# How a Nanobody Meets a Helical Target: Notes on a Rpn Family Nuclease/Putative Transposase

The target is a Rpn family recombination-promoting nuclease/putative transposase from Oscillatoriophycideae.

Target sequence: MLVLSELKKTKVYQEALAEGKEIAKLETIPNLLQEGFNSEKIDQLLNLPLDTVEQIVKENHKKN

Starting nanobody, numbered sequentially like the target: QVQLVESGGGLVQAGGSLRLSCAVSGRTSSVILVGWFRQAPGKEREFVAGIVWNSGSTYVADSAKGRFTISRDNAKNSVYLQMDSLKPEDTALYYCAAFSLSFSGSRGEFVVDEYWGQGTQVTVSS

A model of the two together, with the target as the first chain:
Amino acid sequence: MLVLSELKKTKVYQEALAEGKEIAKLETIPNLLQEGFNSEKIDQLLNLPLDTVEQIVKENHKKN
Amino acid sequence: QVQLVESGGGLVQAGGSLRLSCAVSGRTSSVILVGWFRQAPGKEREFVAGIVWNSGSTYVADSAKGRFTISRDNAKNSVYLQMDSLKPEDTALYYCAAFSLSFSGSRGEFVVDEYWGQGTQVTVSS
Repeated sequence: MLVLSELKKTKVYQEALAEGKEIAKLETIPNLLQEGFNSEKIDQLLNLPLDTVEQIVKENHKKN
Repeated sequence: QVQLVESGGGLVQAGGSLRLSCAVSGRTSSVILVGWFRQAPGKEREFVAGIVWNSGSTYVADSAKGRFTISRDNAKNSVYLQMDSLKPEDTALYYCAAFSLSFSGSRGEFVVDEYWGQGTQVTVSS
């Protein structure tokens, strides 16, 4: 029997976490842009590749 | 932020089949894992099956392996539990749950939130 506390130790849960971490950071970028942060500051804060941050910034401007 | 609505429970004879559905709505972009859990009277809630939201990787607990299949309809954000060869021991209240992941920039931390459906009763008669 696999209760909730044991689920968090499983490969399926760990895979889900690993897969989601970069996405979770990327989702903060629009809010940081609204707060006035530039790409370099966002990269520093989130520890993401600058190219990745710049692509999100470009896409955010196209949608606004 | 995430809402789940289960359906498909009912009464079925041993050896029969049921298909449970879980409609996932709200901020689904943050969801990383959806799973089915069950709880029989006097027992702890037990994990039955799960699907990793983006990759679609699946897991079925040993008690259900070979009999239950979890799947996802990407267009509808719905998750299904196909239950075959049902046994009286499968009688329980079945819950769908979503696990979402967010990042707190101010704390530099990941946060996992759990969202649960209301449950749907499955009763397997002998």

No measured binding data enter these notes: the structures and every effect on binding are computed predictions.

## Around target A24, E15 and E19

The first candidate carries the substitution S102T in CDR3. It is computed to be neutral, so the template is unchanged. S102 only grazes target A24, and T102 does the same. Threonine adds one methyl group and keeps the hydroxyl, probably too small a change to matter at such a light contact.

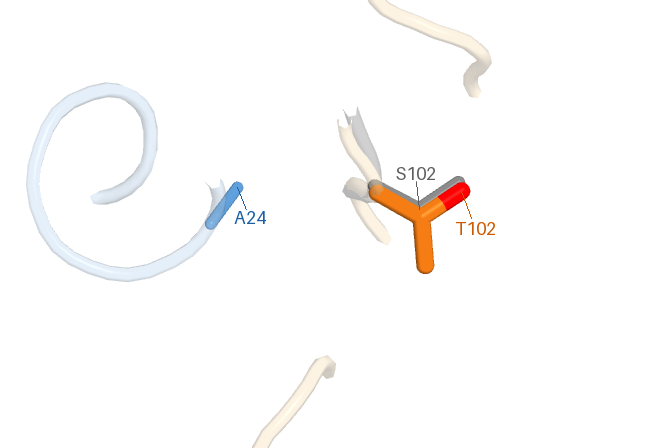
Close-up of S102T beside target A24, with the old side chain gray, the new one orange and the target blue. Each close-up shows one of several predicted models, with close polar atoms joined by dashes; the text follows the consensus of the predictions, so the two can differ.

The next candidate combines I32E in CDR1, S55E in CDR2, and L101F and F110L in CDR3. Together they are predicted to diminish binding strongly, and the template stays. In the template, I32 rests on target A16 and L17, S55 hydrogen-bonds to target E15 and E19, L101 covers L17, G20, K21 and A24, and F110 lies against K21, A24 and K25. The variant has no reliable modelled pose. Placing acids at 32 and 55, near acidic E15 and E19, may contribute, but the four effects cannot be separated.

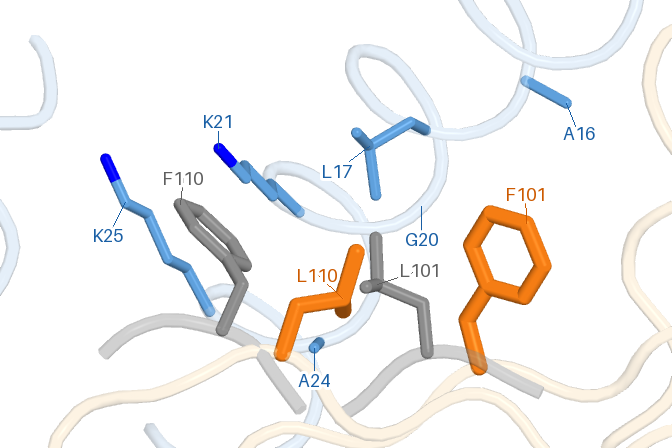
Close-up of L101F and F110L near target A16, L17, G20, K21, A24 and K25.

S57A, in CDR2, is the next substitution. Predicted binding stays about the same, and the template is kept. S57 hydrogen-bonds to target E15; A57 has no hydroxyl and makes no steady contact. V52's packing on E15 and S55's hydrogen bond to E15 also disappear, although S55 still reaches E19. The S57 bond therefore seems to be one the interface can spare.

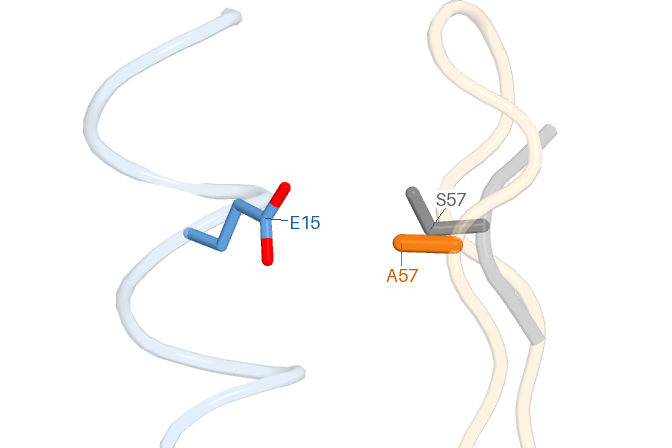
Close-up of S57A beside target E15.

Also in CDR2, N54R gives another candidate. It too is computed to be roughly neutral, and it is not carried forward. The backbone of residue 54 hydrogen-bonds to target E19 before and after, and the side chain still lies against E19. Arginine's longer chain also reaches I23. That extra contact brings no predicted gain, perhaps because a charged side chain gets little from a hydrophobic neighbor.

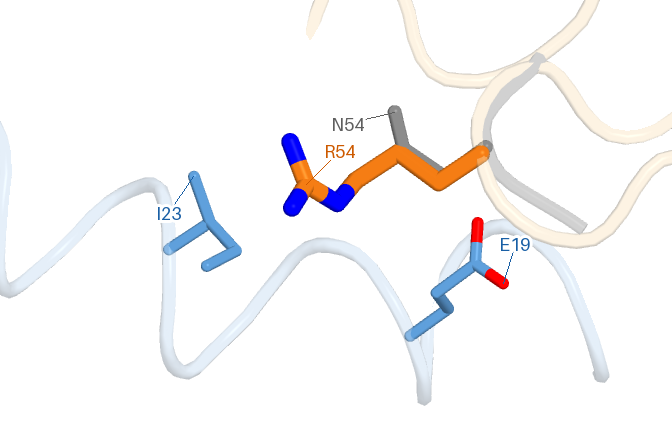
Close-up of N54R with target E19 and I23.

## CDR1 against the helix, and CDR3 beside K21

I32L tests CDR1 alone. The change is computed to be unfavorable, and the template stands. Isoleucine at 32 packs on target A16 and L17, while the leucine variant yields no dependable pose. Both side chains are hydrophobic and alike in size, so the likely issue is shape: leucine branches at a different point along the chain.

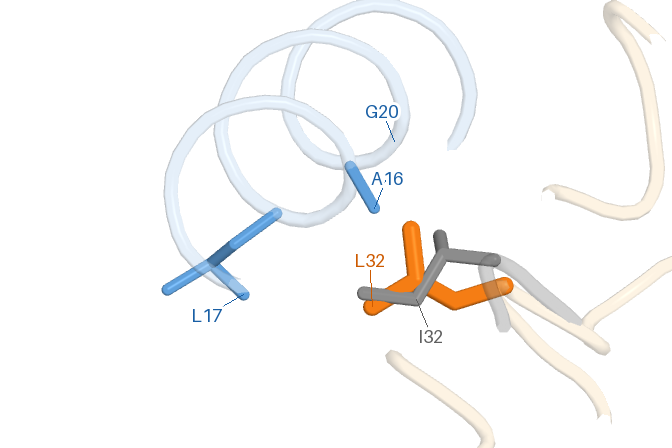
Close-up of I32L near target A16, L17 and G20.

S102H returns to CDR3. Predicted binding is again about level with the template, which is retained. H102 loses even the slight touch on target A24. Elsewhere, N54 gains I23 and F103 gains L32, while S55 drops its hydrogen bond to E15 and both L101 and F103 leave A24. These gains and losses may roughly cancel.

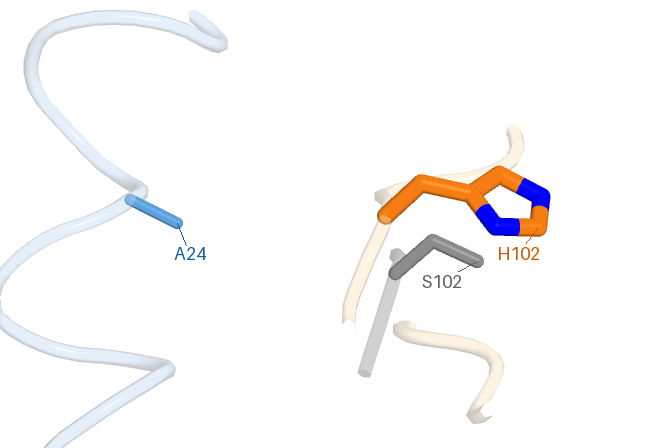
Close-up of S102H beside target A24.

In CDR1, S30H is the next substitution. It is predicted to diminish binding, and the template is kept. Residue 30 brushes target E27 with either side chain, so its own contact explains little. The changes lie nearby and beyond: R27 loses its salt bridge with E27, the backbone of S55 loses its hydrogen bond to E19, and L101 leaves A24. The bulkier histidine may disturb its surroundings.

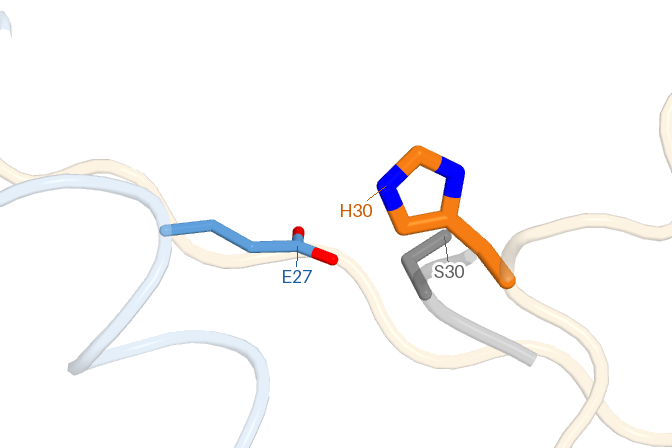
Close-up of S30H beside target E27.

F110E changes an aromatic CDR3 residue to an acid. This is computed to be unfavorable and is not adopted. F110 packs on target K21, A24 and K25. E110 forms a salt bridge with K21 but no longer packs on A24 or K25. The new charge pairing apparently does not repay the lost hydrophobic surface.

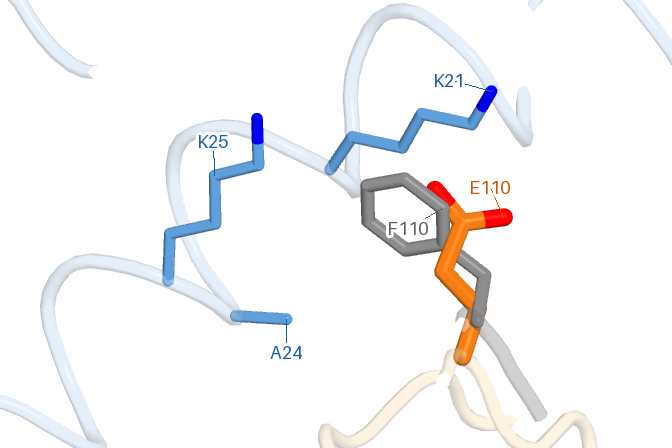
Close-up of F110E with target K21, A24 and K25.

## Across all three CDRs

Another candidate joins S29L in CDR1 with F99Y, L101Q and E114R in CDR3. Binding is predicted to fall sharply, and the template remains. Before the change, S29 hydrogen-bonds to target E27, F99 packs on L4, L7 and Y13, L101 covers L17, G20, K21 and A24, and E114 forms a salt bridge with K8. No trustworthy pose shows what replaces these. Polar glutamine in a largely hydrophobic setting and arginine facing K8 are both plausible problems, but neither is isolated.

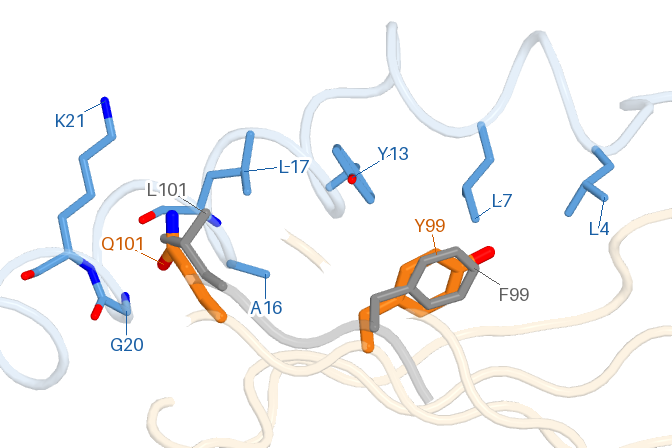
Close-up of L101Q and F99Y near target L4, L7, Y13, A16, L17, G20 and K21.

I32Q, N54Y, S55R and S57N come together in CDR1 and CDR2. The set is computed to be unfavorable, leaving the template in place. The template has I32 on target A16 and L17, N54 and S55 at E19, and S55 and S57 hydrogen-bonded to E15. The new contacts cannot be read with confidence. Polar glutamine may suit the A16 and L17 surface poorly, though the combination hides each residue's share.

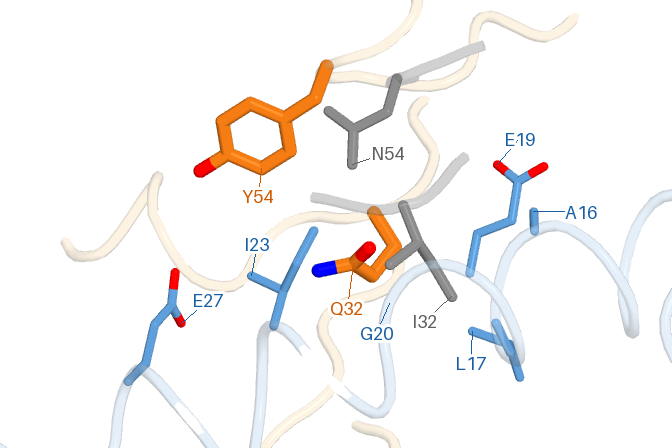
Close-up of I32Q and N54Y near target A16, L17, E19, G20, I23 and E27.

The following candidate has S29K, Y59G, L101M and S102Y. Despite four substitutions, it is predicted to leave binding about unchanged, and the template is kept. K29 only brushes target E27 where S29 hydrogen-bonds to it. G59 grazes V12 and leaves L2, M101 keeps L17, G20 and K21 but not A24, and Y102 finds no steady partner. R27's salt bridge with E27 is lost, as are E44's contact with V3 and E46's with M1, while I32 gains G20 and V52 gains V12. Methionine, like leucine, is hydrophobic, which may help hold the center together.

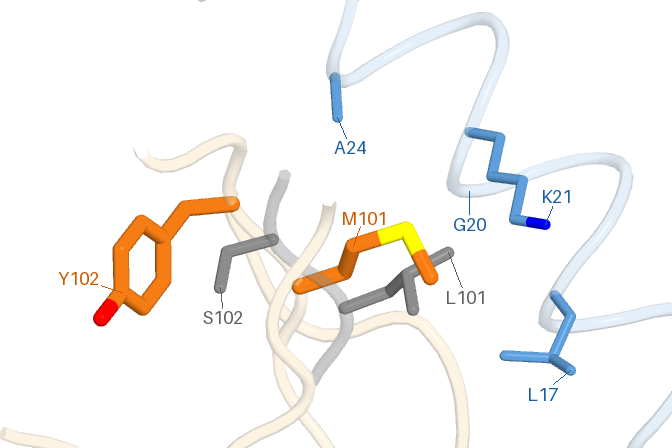
Close-up of L101M and S102Y near target L17, G20, K21 and A24.

S55T, in CDR2, is made on its own. It is predicted to boost binding and becomes the new template. S55 hydrogen-bonds to target E15 and E19, and its backbone also bonds to E19. T55 keeps the hydrogen bond to E15 and packs on E19 instead of bonding to it. Threonine retains a hydroxyl and adds a methyl group, a mix that seems to suit this spot even with fewer hydrogen bonds.

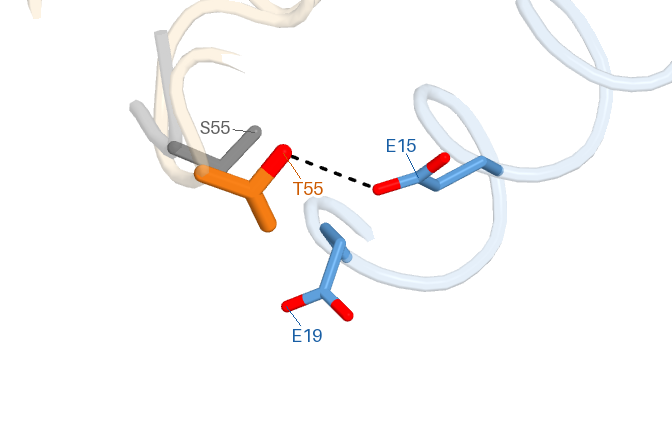
Close-up of S55T with target E15 and E19.

## The helical face from L4 to L46

On the T55 template, one candidate combines I32V, Y59F, F99Y and F103L. Predicted binding drops severely, and the template holds. The original residues cover a wide surface: I32 on target A16 and L17, Y59 on L2 and V12, F99 on L4, L7 and Y13, and F103 on A24, K25, T28 and L46. The variant's pose is too uncertain to compare. Valine is smaller than isoleucine and leucine lacks phenylalanine's ring, so lost coverage is one possible reason.

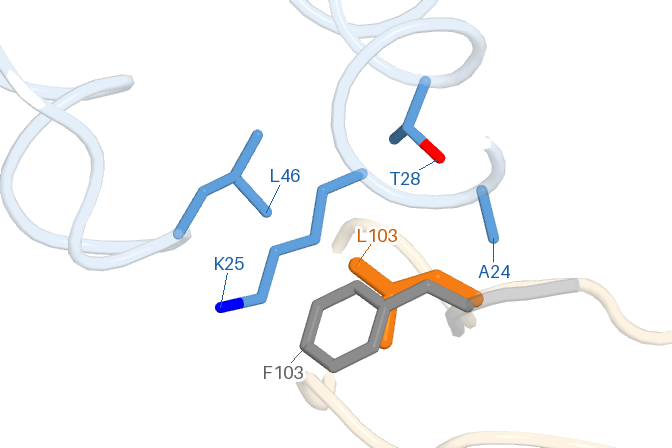
Close-up of F103L near target A24, K25, T28 and L46.

Next come I32S, N54H, Y59W and V112I. The group is computed to be unfavorable and is set aside. S32 keeps target A16 but loses L17, H54 packs on I23, W59 keeps V12 but not L2, and I112 brushes Y13 and L17 just as V112 does. F103 gains L45, yet S29 loses its hydrogen bond to E27, F99 leaves Y13 and L101 leaves A24. Small, polar serine probably covers the A16 and L17 surface less well, though the other changes may matter too.

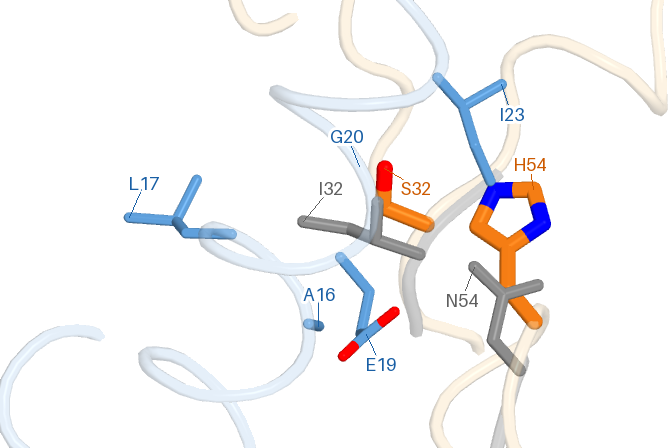
Close-up of I32S and N54H near target A16, L17, E19, G20 and I23.

I32W then tests position 32 alone. It is predicted to diminish binding by a large margin, so I32 stays. The template's isoleucine packs on target A16 and L17, and no confident arrangement emerges for tryptophan. Tryptophan is hydrophobic but much larger, which suggests limited room here.

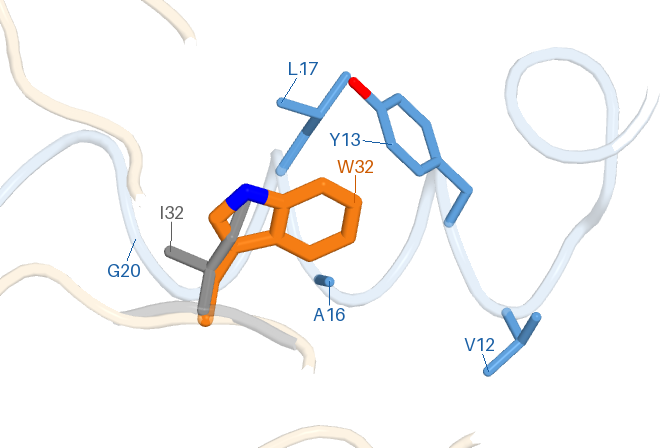
Close-up of I32W near target V12, Y13, A16, L17 and G20, with the variant laid onto the earlier design's pose.

The next set is R27T and S29T in CDR1, with S102R and V112P in CDR3. It is computed to be highly unfavorable, and the template is unchanged. T27 has no steady contact in place of R27's salt bridge with target E27, and T29 only brushes E27. R102 finds no lasting partner, and P112 keeps a light touch on Y13 but not L17. Y59 trades its packing on L2 for a hydrogen bond to E15, while L101 leaves G20 and A24. Removing arginine's positive charge opposite E27 may contribute, but it is not tested alone.

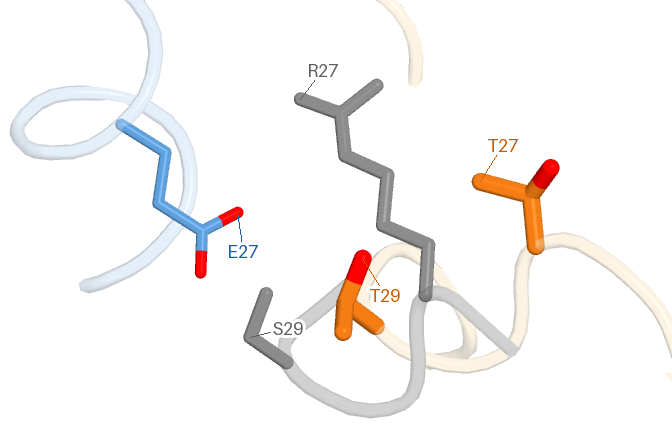
Close-up of S29T and R27T beside target E27.

## The far end of CDR3: T28, L32 and L45

G105V is a single substitution in CDR3. It is predicted to boost binding, so V105 joins T55 in the template. G105 has no steady contact, whereas V105 packs on target T28, L32 and L45. F103 gives up T28 in the exchange. Glycine has no side chain to offer, and valine probably helps by supplying a compact hydrophobic one.

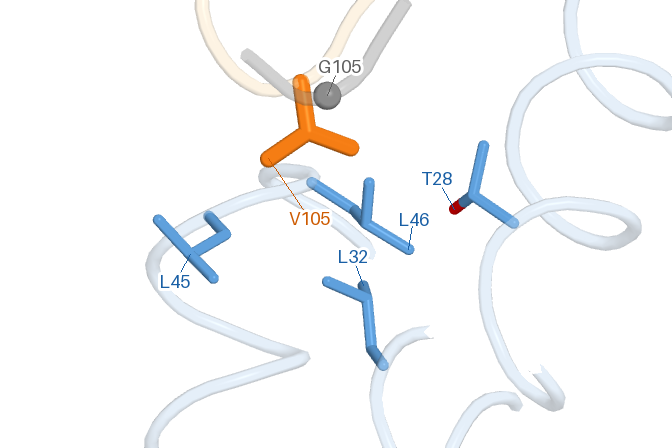
Close-up of G105V with target T28, L32, L45 and L46.

S29Y, I32H, S102M and V105Y form the next candidate. Their combined effect is predicted to be strongly unfavorable, and the template is retained. The whole pose shifts. Y29 loses the hydrogen bond to target E27, while H32 moves to G20, I23 and A24 and hydrogen-bonds to E27. M102 has no steady contact, and Y105 packs on the target's L32, E35 and F37, leaving T28 and L45. R27's salt bridge with E27 and E46's contact with M1 vanish. L33 moves from Y13 to L17, and the binder's own F37 and F47 gain Y13 and V12. Tyrosine's bulk at 105 may favor the shift, but the set does not prove it.

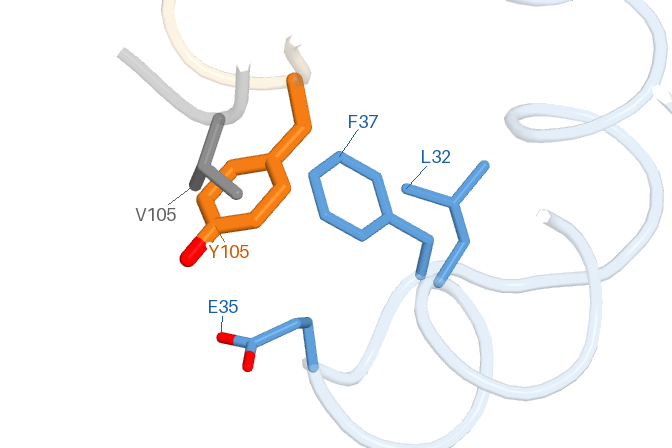
Close-up of V105Y near target L32, E35 and F37, with the old binder laid onto the new pose.

Y59W, S102T, F103Y and E114D are then introduced together. The combination is predicted to boost binding, and all four are carried forward. W59 keeps target V12 but not L2, T102 still grazes A24, and Y103 holds the same A24, K25 and L46 surface as F103. D114 loses the salt bridge with K8, while F47 gains T10 and V12. Tyrosine keeps an aromatic ring at 103, which fits the preserved packing. The contacts do not show which substitution is responsible for the gain.

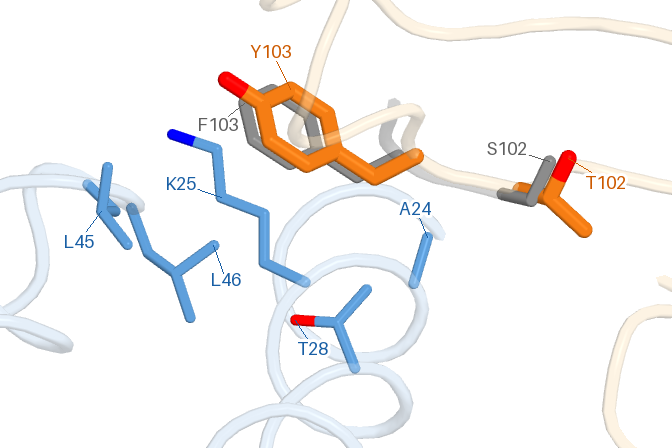
Close-up of F103Y and S102T near target A24, K25, T28, L45 and L46.

The overall best design is this template, with S55T, Y59W, S102T, F103Y, G105V and E114D. It is predicted to bind far better than the starting nanobody, and its modelled interface is held with moderate confidence.

Final design: QVQLVESGGGLVQAGGSLRLSCAVSGRTSSVILVGWFRQAPGKEREFVAGIVWNTGSTWVADSAKGRFTISRDNAKNSVYLQMDSLKPEDTALYYCAAFSLTYSVSRGEFVVDDYWGQGTQVTVSS

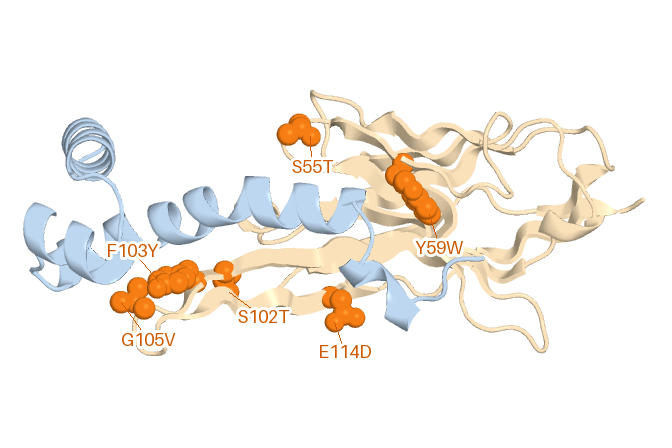
The whole final complex, with the target pale blue, the binder pale orange and the side chains that differ from the start shown as orange spheres.

## What this target wants from a binder

The predictions favor a hydrophobic center against the target's helices. Position 32 is the clearest case: isoleucine fits against A16 and L17, while leucine and tryptophan are each unfavorable alone. Hydrophobicity is not enough there; shape and size appear to count. L101 sits beside it on L17, G20, K21 and A24, where methionine is tolerated in one combination. At 110, phenylalanine is favored over glutamate, even though glutamate can pair with K21.

Toward the far end of CDR3, a compact hydrophobic residue at 105 suits T28, L32 and L45. An aromatic residue at 103 keeps A24, K25 and L46 covered, though its alternatives appear only in combinations.

Near acidic E15 and E19, the predictions favor threonine at 55, small and able to hydrogen-bond. The hydroxyl at 57 looks dispensable, and 54 tolerates arginine. R27 and S29 suit E27 in the final model, but their separate value is unsettled. Position 102 accepts threonine or histidine with little predicted change.

Some questions stay open. Tryptophan at 59 appears in both a favorable and an unfavorable set, and the best design lacks the E114 salt bridge with K8, so that bond does not look essential. What the predictions advise against is resizing I32, trading F110's packing for a charge, and assuming that more hydrogen bonds mean stronger binding.